A tryptophan in a loop stands out among the many aspartates of this binding site. The target is a Planctomycete-type cytochrome c domain-containing protein from a Bacteroidota bacterium, possibly just one domain of it, and the binder is a nanobody. Every structure and outcome here is computed, and nothing comes from a measurement.

Target sequence: MKIKITFTLFLTVAVLITRCKKESVDSIQCDTTGWIPDSIRYSNTVAPILSQHCTGCHNSTIMQGNVNLSGYDNAKKYADNDLLLGTMAHLKHYKKMPNDGTKVSHDKICKVKFWIDNGALNN

Starting nanobody: QVQLVESGGGLVQAGGSLRLSCAASGFTTNRFVMWWYRQAPGKEREWVAAIPWRYGLTWYADSVKGRFTISRDNAKNTVYLQMNSLKPEDTAVYYCNVRFSSPSGEDLDYWGQGTQVTVSA

A model of the two together, with the target as the first chain:
Amino acid sequence: MKIKITFTLFLTVAVLITRCKKESVDSIQCDTTGWIPDSIRYSNTVAPILSQHCTGCHNSTIMQGNVNLSGYDNAKKYADNDLLLGTMAHLKHYKKMPNDGTKVSHDKICKVKFWIDNGALNN
Amino acid sequence: QVQLVESGGGLVQAGGSLRLSCAASGFTTNRFVMWWYRQAPGKEREWVAAIPWRYGLTWYADSVKGRFTISRDNAKNTVYLQMNSLKPEDTAVYYCNVRFSSPSGEDLDYWGQGTQVTVSA
């Protein structure tokens, strides 16, 4: 009886722990055929994507959710901790962004991921 | 501090093969691309091949596509350039390079010392 109860509790805890784990940004499948690492840069690609979809609520004035995405240093902060990609791609256990019920296109998500995986340069 | 050390250069006849190695150390991130560049006498340094550290996509300059293969061994922190069907035009000093943004947001750009490849006619 005690062994059976202990075994059941152990399995339940293990399942709960694994379900709380955030999905890896590496799960984002991207077709980067024809993309050269230096062709997708912060200035020409990432900043415009963030301006179009994110900084309306996540800027130095409004800071919705205590998040500022304006400027390279702020974007870099959330690139490094995976919050940028996790929320944009709607990965499991990330808050979904934008919060208006839409999702940034997969192509734009992949461009942000490509920039991050290539070193998140201020380029 | 990042350190990059190239090896495997040498003298080879046209049509021959060489394998270059770049041993890397001192990284605090795995979000970067390893590059091979080359510089022939009197020419500007040019990129040759690239491989991201986290996944297996690769890029090649048109001049080497189909002849060169970049690869990596993450357990050894080493990137390779397999060079086949070598031509005299491939004669250059070959460099490995890495670029990434530091945790503080500073763009960092590290180069090895280079290894000479000479392809005789």

Numbering runs sequentially along each chain, with no antibody scheme. The nanobody's CDR1 lies against target residues including P37, D117 and N118. CDR2 reaches the target's loop tryptophan, W35, along with F114 and D26, while CDR3 meets target D38, Y72, K76 and the C-terminal loop. Each mutant is made from the baseline, the best design so far, and compared with it.

## Mutant 1: S101→H

The predicted effect of S101→H in CDR3 is negative. The serine hydrogen-bonds to target Y72 and rests against K76, and its backbone pairs with that of G119. With histidine, no reliable binding pose emerges. The ring may be too large for a spot where serine fits closely, and the baseline stays.

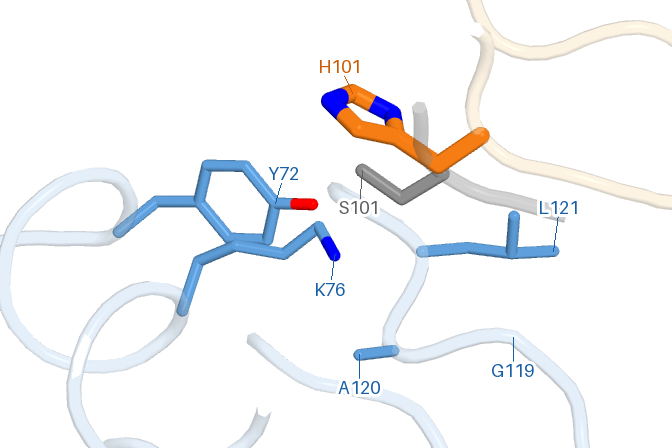
S101→H near target Y72, K76 and G119, with the old side chain gray, the new one orange and target residues blue. The close-ups each come from a single predicted structure, whose polar contacts are dashed; a bond that most other predictions lack is treated as absent in the text.

## Mutant 2: R99→Y

R99→Y, also in CDR3, has a strongly negative predicted effect. Arginine forms a salt bridge with target D38 and lies against L121. The tyrosine mutant cannot be placed on the target with confidence, probably because a neutral ring cannot supply the charge pairing. R99 is kept.

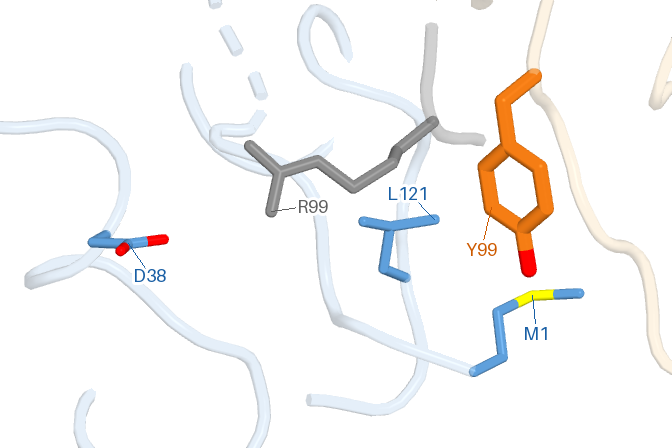
R99→Y with target M1, D38 and L121.

## Mutant 3: R54→Y

For R54→Y in CDR2, the prediction is also strongly negative. This arginine sits between target D26 and D117, pairing with their carboxylates. Tyrosine leaves the binding pose uncertain, which suggests that this acidic patch favors a positive partner. The replacement is dropped.

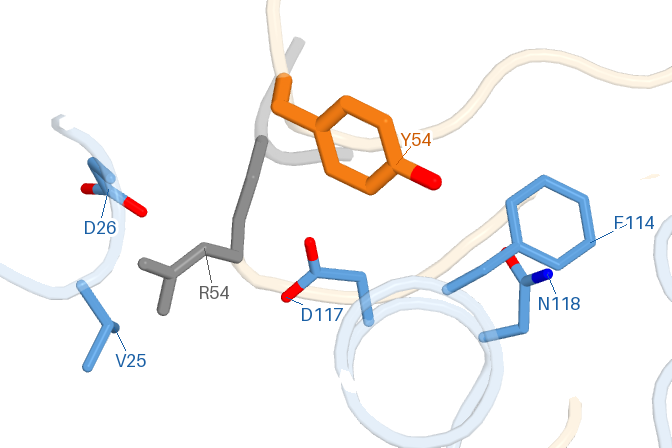
R54→Y laid onto the earlier design's pose, with target D26, F114, D117 and N118.

## Mutant 4: S102→N

S102→N in CDR3 has a positive predicted effect. Serine and asparagine both hydrogen-bond to target K76 through the binder's backbone, so the contacts do not explain the gain. Asparagine might suit the loop's conformation better. This mutant becomes the baseline.

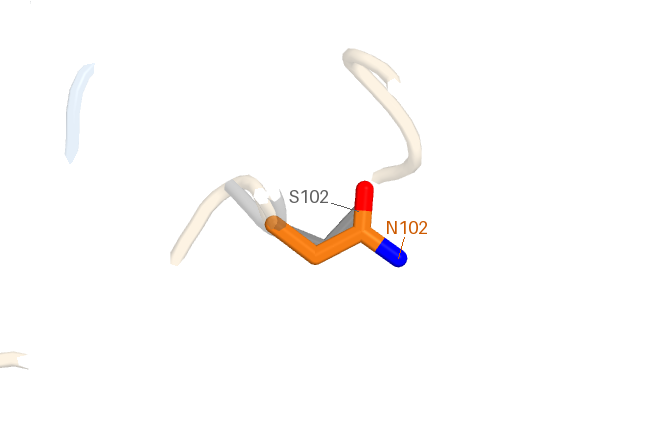
S102→N, with no target residue close enough to be drawn.

## Mutant 5: D107→N

With D107→N in CDR3, the predicted effect is positive. Like the aspartate, asparagine nestles against target L121 and N122 and hydrogen-bonds to the N122 backbone. Elsewhere, binder V33 loses touch with target P37. No new contact accounts for the improvement, but shedding a negative charge while keeping the shape plausibly helps on an acidic site. N107 joins N102 in the baseline.

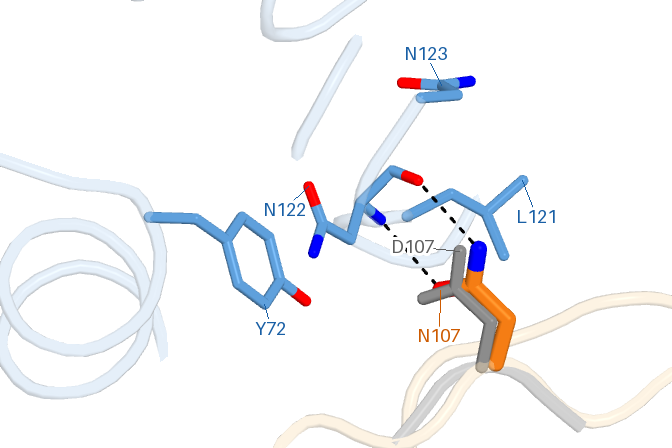
D107→N with target Y72, L121, N122 and N123.

## Mutant 6: W59→V

W59→V in CDR2 comes out strongly negative in the prediction. The binder's tryptophan covers target P37 and F114 and hydrogen-bonds to the backbone of target W35. Valine touches T32 and P37 on the target, but neither reaches F114 nor makes that bond.

Binder R31 also loses its hydrogen bonds to the target backbone at A79 and G119, while new contacts include a salt bridge from binder R54 to target D82. Valine may be too small to cover the hydrophobic patch. The baseline keeps W59.

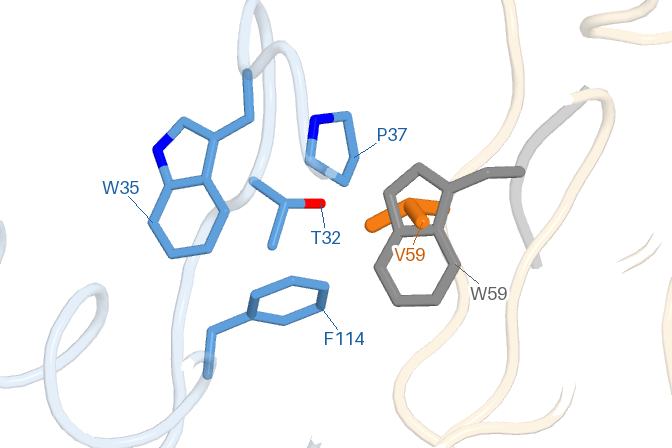
W59→V with target T32, W35, P37 and F114.

## Mutant 7: Y55→R

The predicted effect of Y55→R in CDR2 is large and negative. In the baseline, tyrosine hydrogen-bonds to target K113 and D117 and leans on D117. Arginine forms salt bridges with target D82 and D117, but the nanobody shifts, and binder R31 loses its contacts with target A79, D82 and I116.

The new arginine appears to take D82 from R31, so an attractive local pairing can come at the expense of the wider interface. Y55 stays.

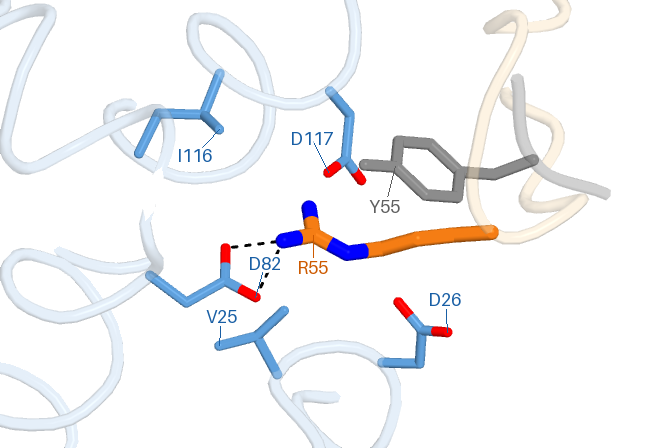
Y55→R, with the old binder laid onto the new pose, near target D26, D82, I116 and D117.

## Mutant 8: S101→Q

S101→Q gives a strongly negative predicted effect. Glutamine only grazes target Y72, L121 and N122, in place of serine's hold on Y72, K76 and G119. The nanobody moves, and binder R31 again parts from target A79, D82 and I116. Although polar and flexible, glutamine is probably too long here, and it is not retained.

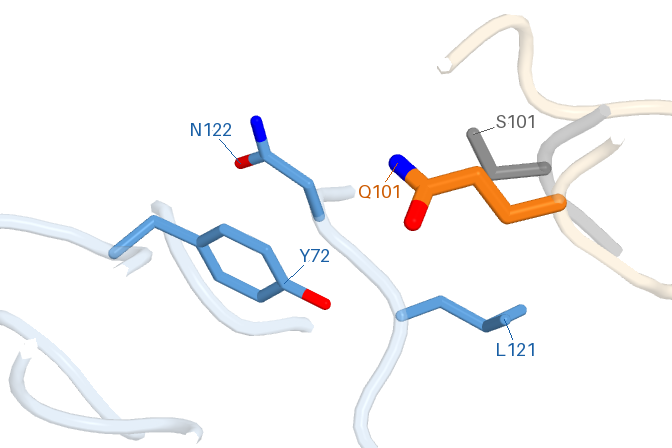
S101→Q, with the old binder laid onto the new pose, near target Y72, L121 and N122.

## Mutant 9: S101→T

For S101→T, the predicted effect is likewise strongly negative. Threonine keeps a hydroxyl, yet loses the hydrogen bonds to target Y72 and G119 and merely brushes its surroundings. The pose changes, breaking the backbone pairings of binder R31 with target G119 and binder F32 with target D117. Even an added methyl group seems to be too much, so serine remains.

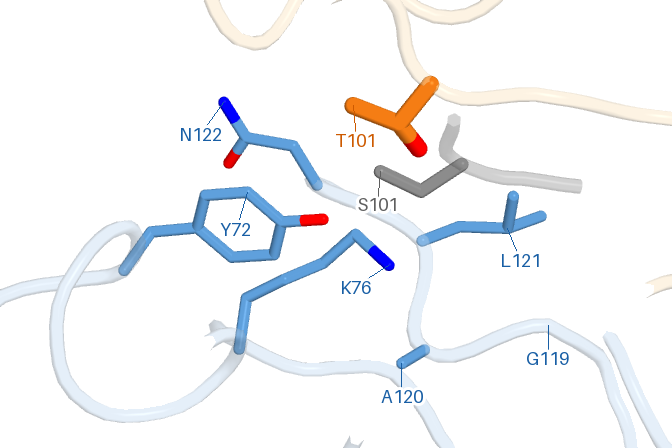
S101→T with target Y72, K76, G119, A120, L121 and N122.

## Mutant 10: F100→D

F100→D in CDR3 is predicted to have a large negative effect. Phenylalanine makes only faint contact with target G119 and L121, and aspartate only with L121. Still, the nanobody is displaced, and binder R31 loses target A79, D82 and I116.

Such light contacts do little to explain the loss. The ring may support the shape of CDR3, or the added negative charge may be unwelcome. The baseline is unchanged.

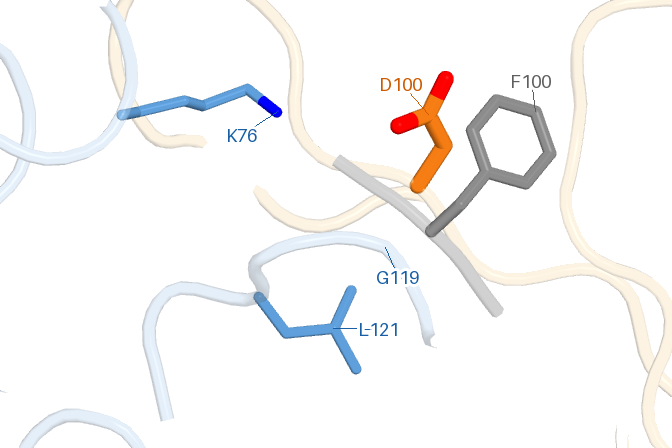
F100→D with target K76, G119 and L121.

## Mutant 11: G105→D

The prediction for G105→D in CDR3 is negative. Glycine hardly meets target Y72 and K76, whereas aspartate presses against Y72, D73 and K76 and forms a salt bridge with the lysine. It also brings its charge close to target D73 and D80. Repulsion from those acids, or the loss of glycine's flexibility, may outweigh the new contacts. G105 is kept.

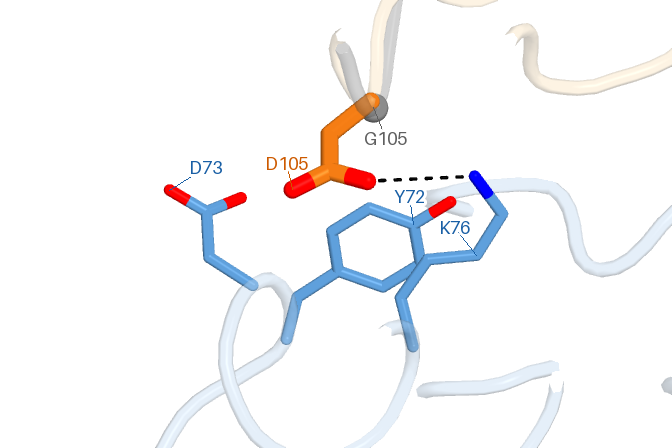
G105→D with target Y72, D73 and K76.

## Mutant 12: S101→Y

S101→Y has a strongly negative predicted effect. Serine's contacts with target Y72, K76 and G119 give way to a complex with no dependable pose. Histidine, glutamine, threonine and tyrosine differ in chemistry but are all larger than serine, making lack of room the simplest shared explanation. The baseline stands.

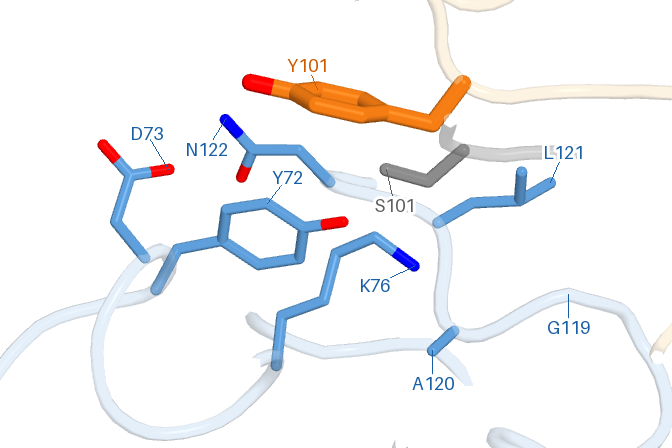
S101→Y with target Y72, D73, K76 and the G119–N122 stretch.

## Mutant 13: W59→I

The predicted effect of W59→I is about neutral. Isoleucine gives up the hydrogen bond to the backbone of target W35, but it keeps contact with P37 and F114 and adds T32. Binder V33 and W35 also close in on target F114, while binder R31 and F32 lose their backbone pairings with target G119 and D117.

Valine and isoleucine both lack tryptophan's hydrogen bond, yet only isoleucine reaches F114. Hydrophobic coverage therefore looks more important than that bond. With no clear gain, W59 stays.

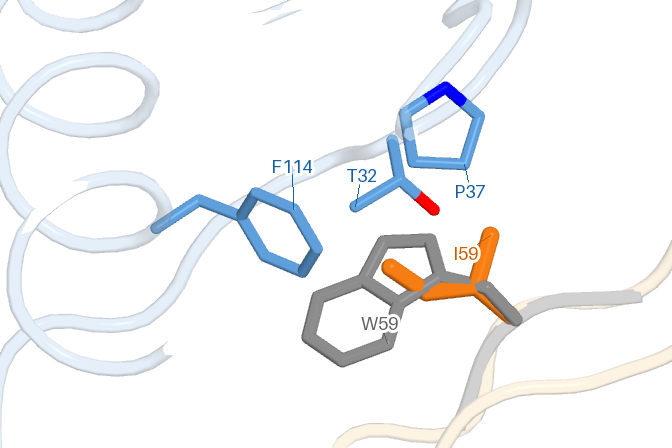
W59→I, with the old binder laid onto the new pose, near target T32, P37 and F114.

## Mutant 14: V33→E

V33→E in CDR1 is strongly negative in its predicted effect. Valine sits against target N118, and with glutamate the nanobody finds no convincing pose. A longer, charged side chain probably fits poorly here, especially so near target D117. The replacement is discarded.

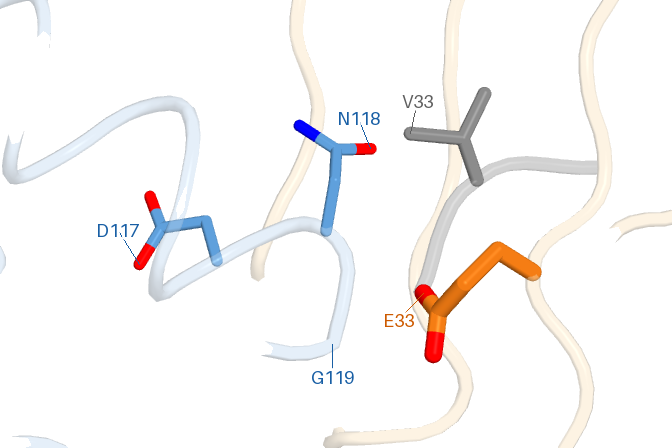
V33→E with target D117, N118 and G119.

## Mutant 15: P52→Q

P52→Q in CDR2 has a strongly positive predicted effect. Proline has no consistent contact with the target, whereas glutamine hydrogen-bonds to target N118. Binder V33 also regains its contact with target P37. The neutral amide seems to reach a polar partner that proline could not use, and this mutant becomes the baseline.

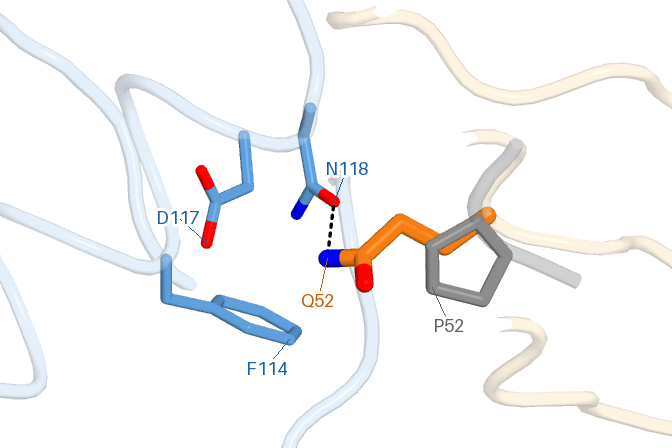
P52→Q with target F114, D117 and N118.

## The resulting design

The best design overall carries P52→Q + S102→N + D107→N. Its predicted effect relative to the start is strongly positive, and its interface is modelled with confidence.

Final nanobody: QVQLVESGGGLVQAGGSLRLSCAASGFTTNRFVMWWYRQAPGKEREWVAAIQWRYGLTWYADSVKGRFTISRDNAKNTVYLQMNSLKPEDTAVYYCNVRFSNPSGENLDYWGQGTQVTVSA

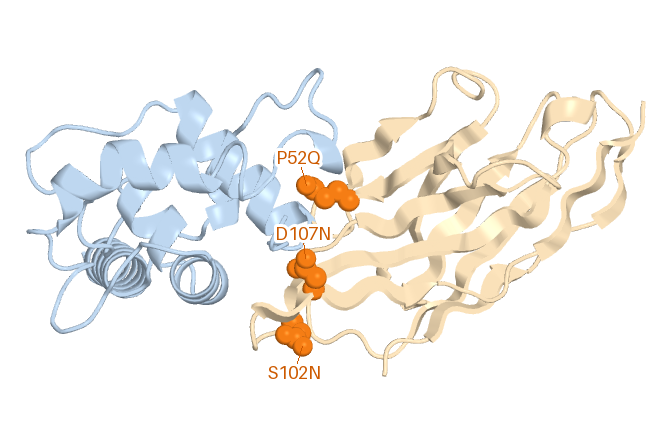
The whole final complex, with the target pale blue, the binder pale orange and side chains that differ from the start as orange spheres.

## What this target wants

The predictions favor arginines facing the target's aspartates. In the final model, binder R54 pairs with target D26 and binder R99 with target D38, and tyrosine substitutes poorly for either. Binder R31, never replaced, pairs with target D82, and its contacts deteriorate in several weaker mutants.

Neutral polar groups are favored around these charges: on the binder, glutamine at 52 for target N118, tyrosine at 55 beside target K113 and D117, and asparagine at 102 and 107. Binder position 101 appears to need the small size of serine to fit by target Y72, K76 and G119. Position 59 needs a hydrophobic side chain that spans target P37 and F114, as tryptophan and isoleucine do, with binder V33 and W35 adding cover over P37.

The predictions argue against acidic side chains at binder positions 33, 100, 105 and 107, extra bulk at 101, and a residue as small as valine at 59. They also disfavor arginine at 55, where new salt bridges come with a displaced nanobody.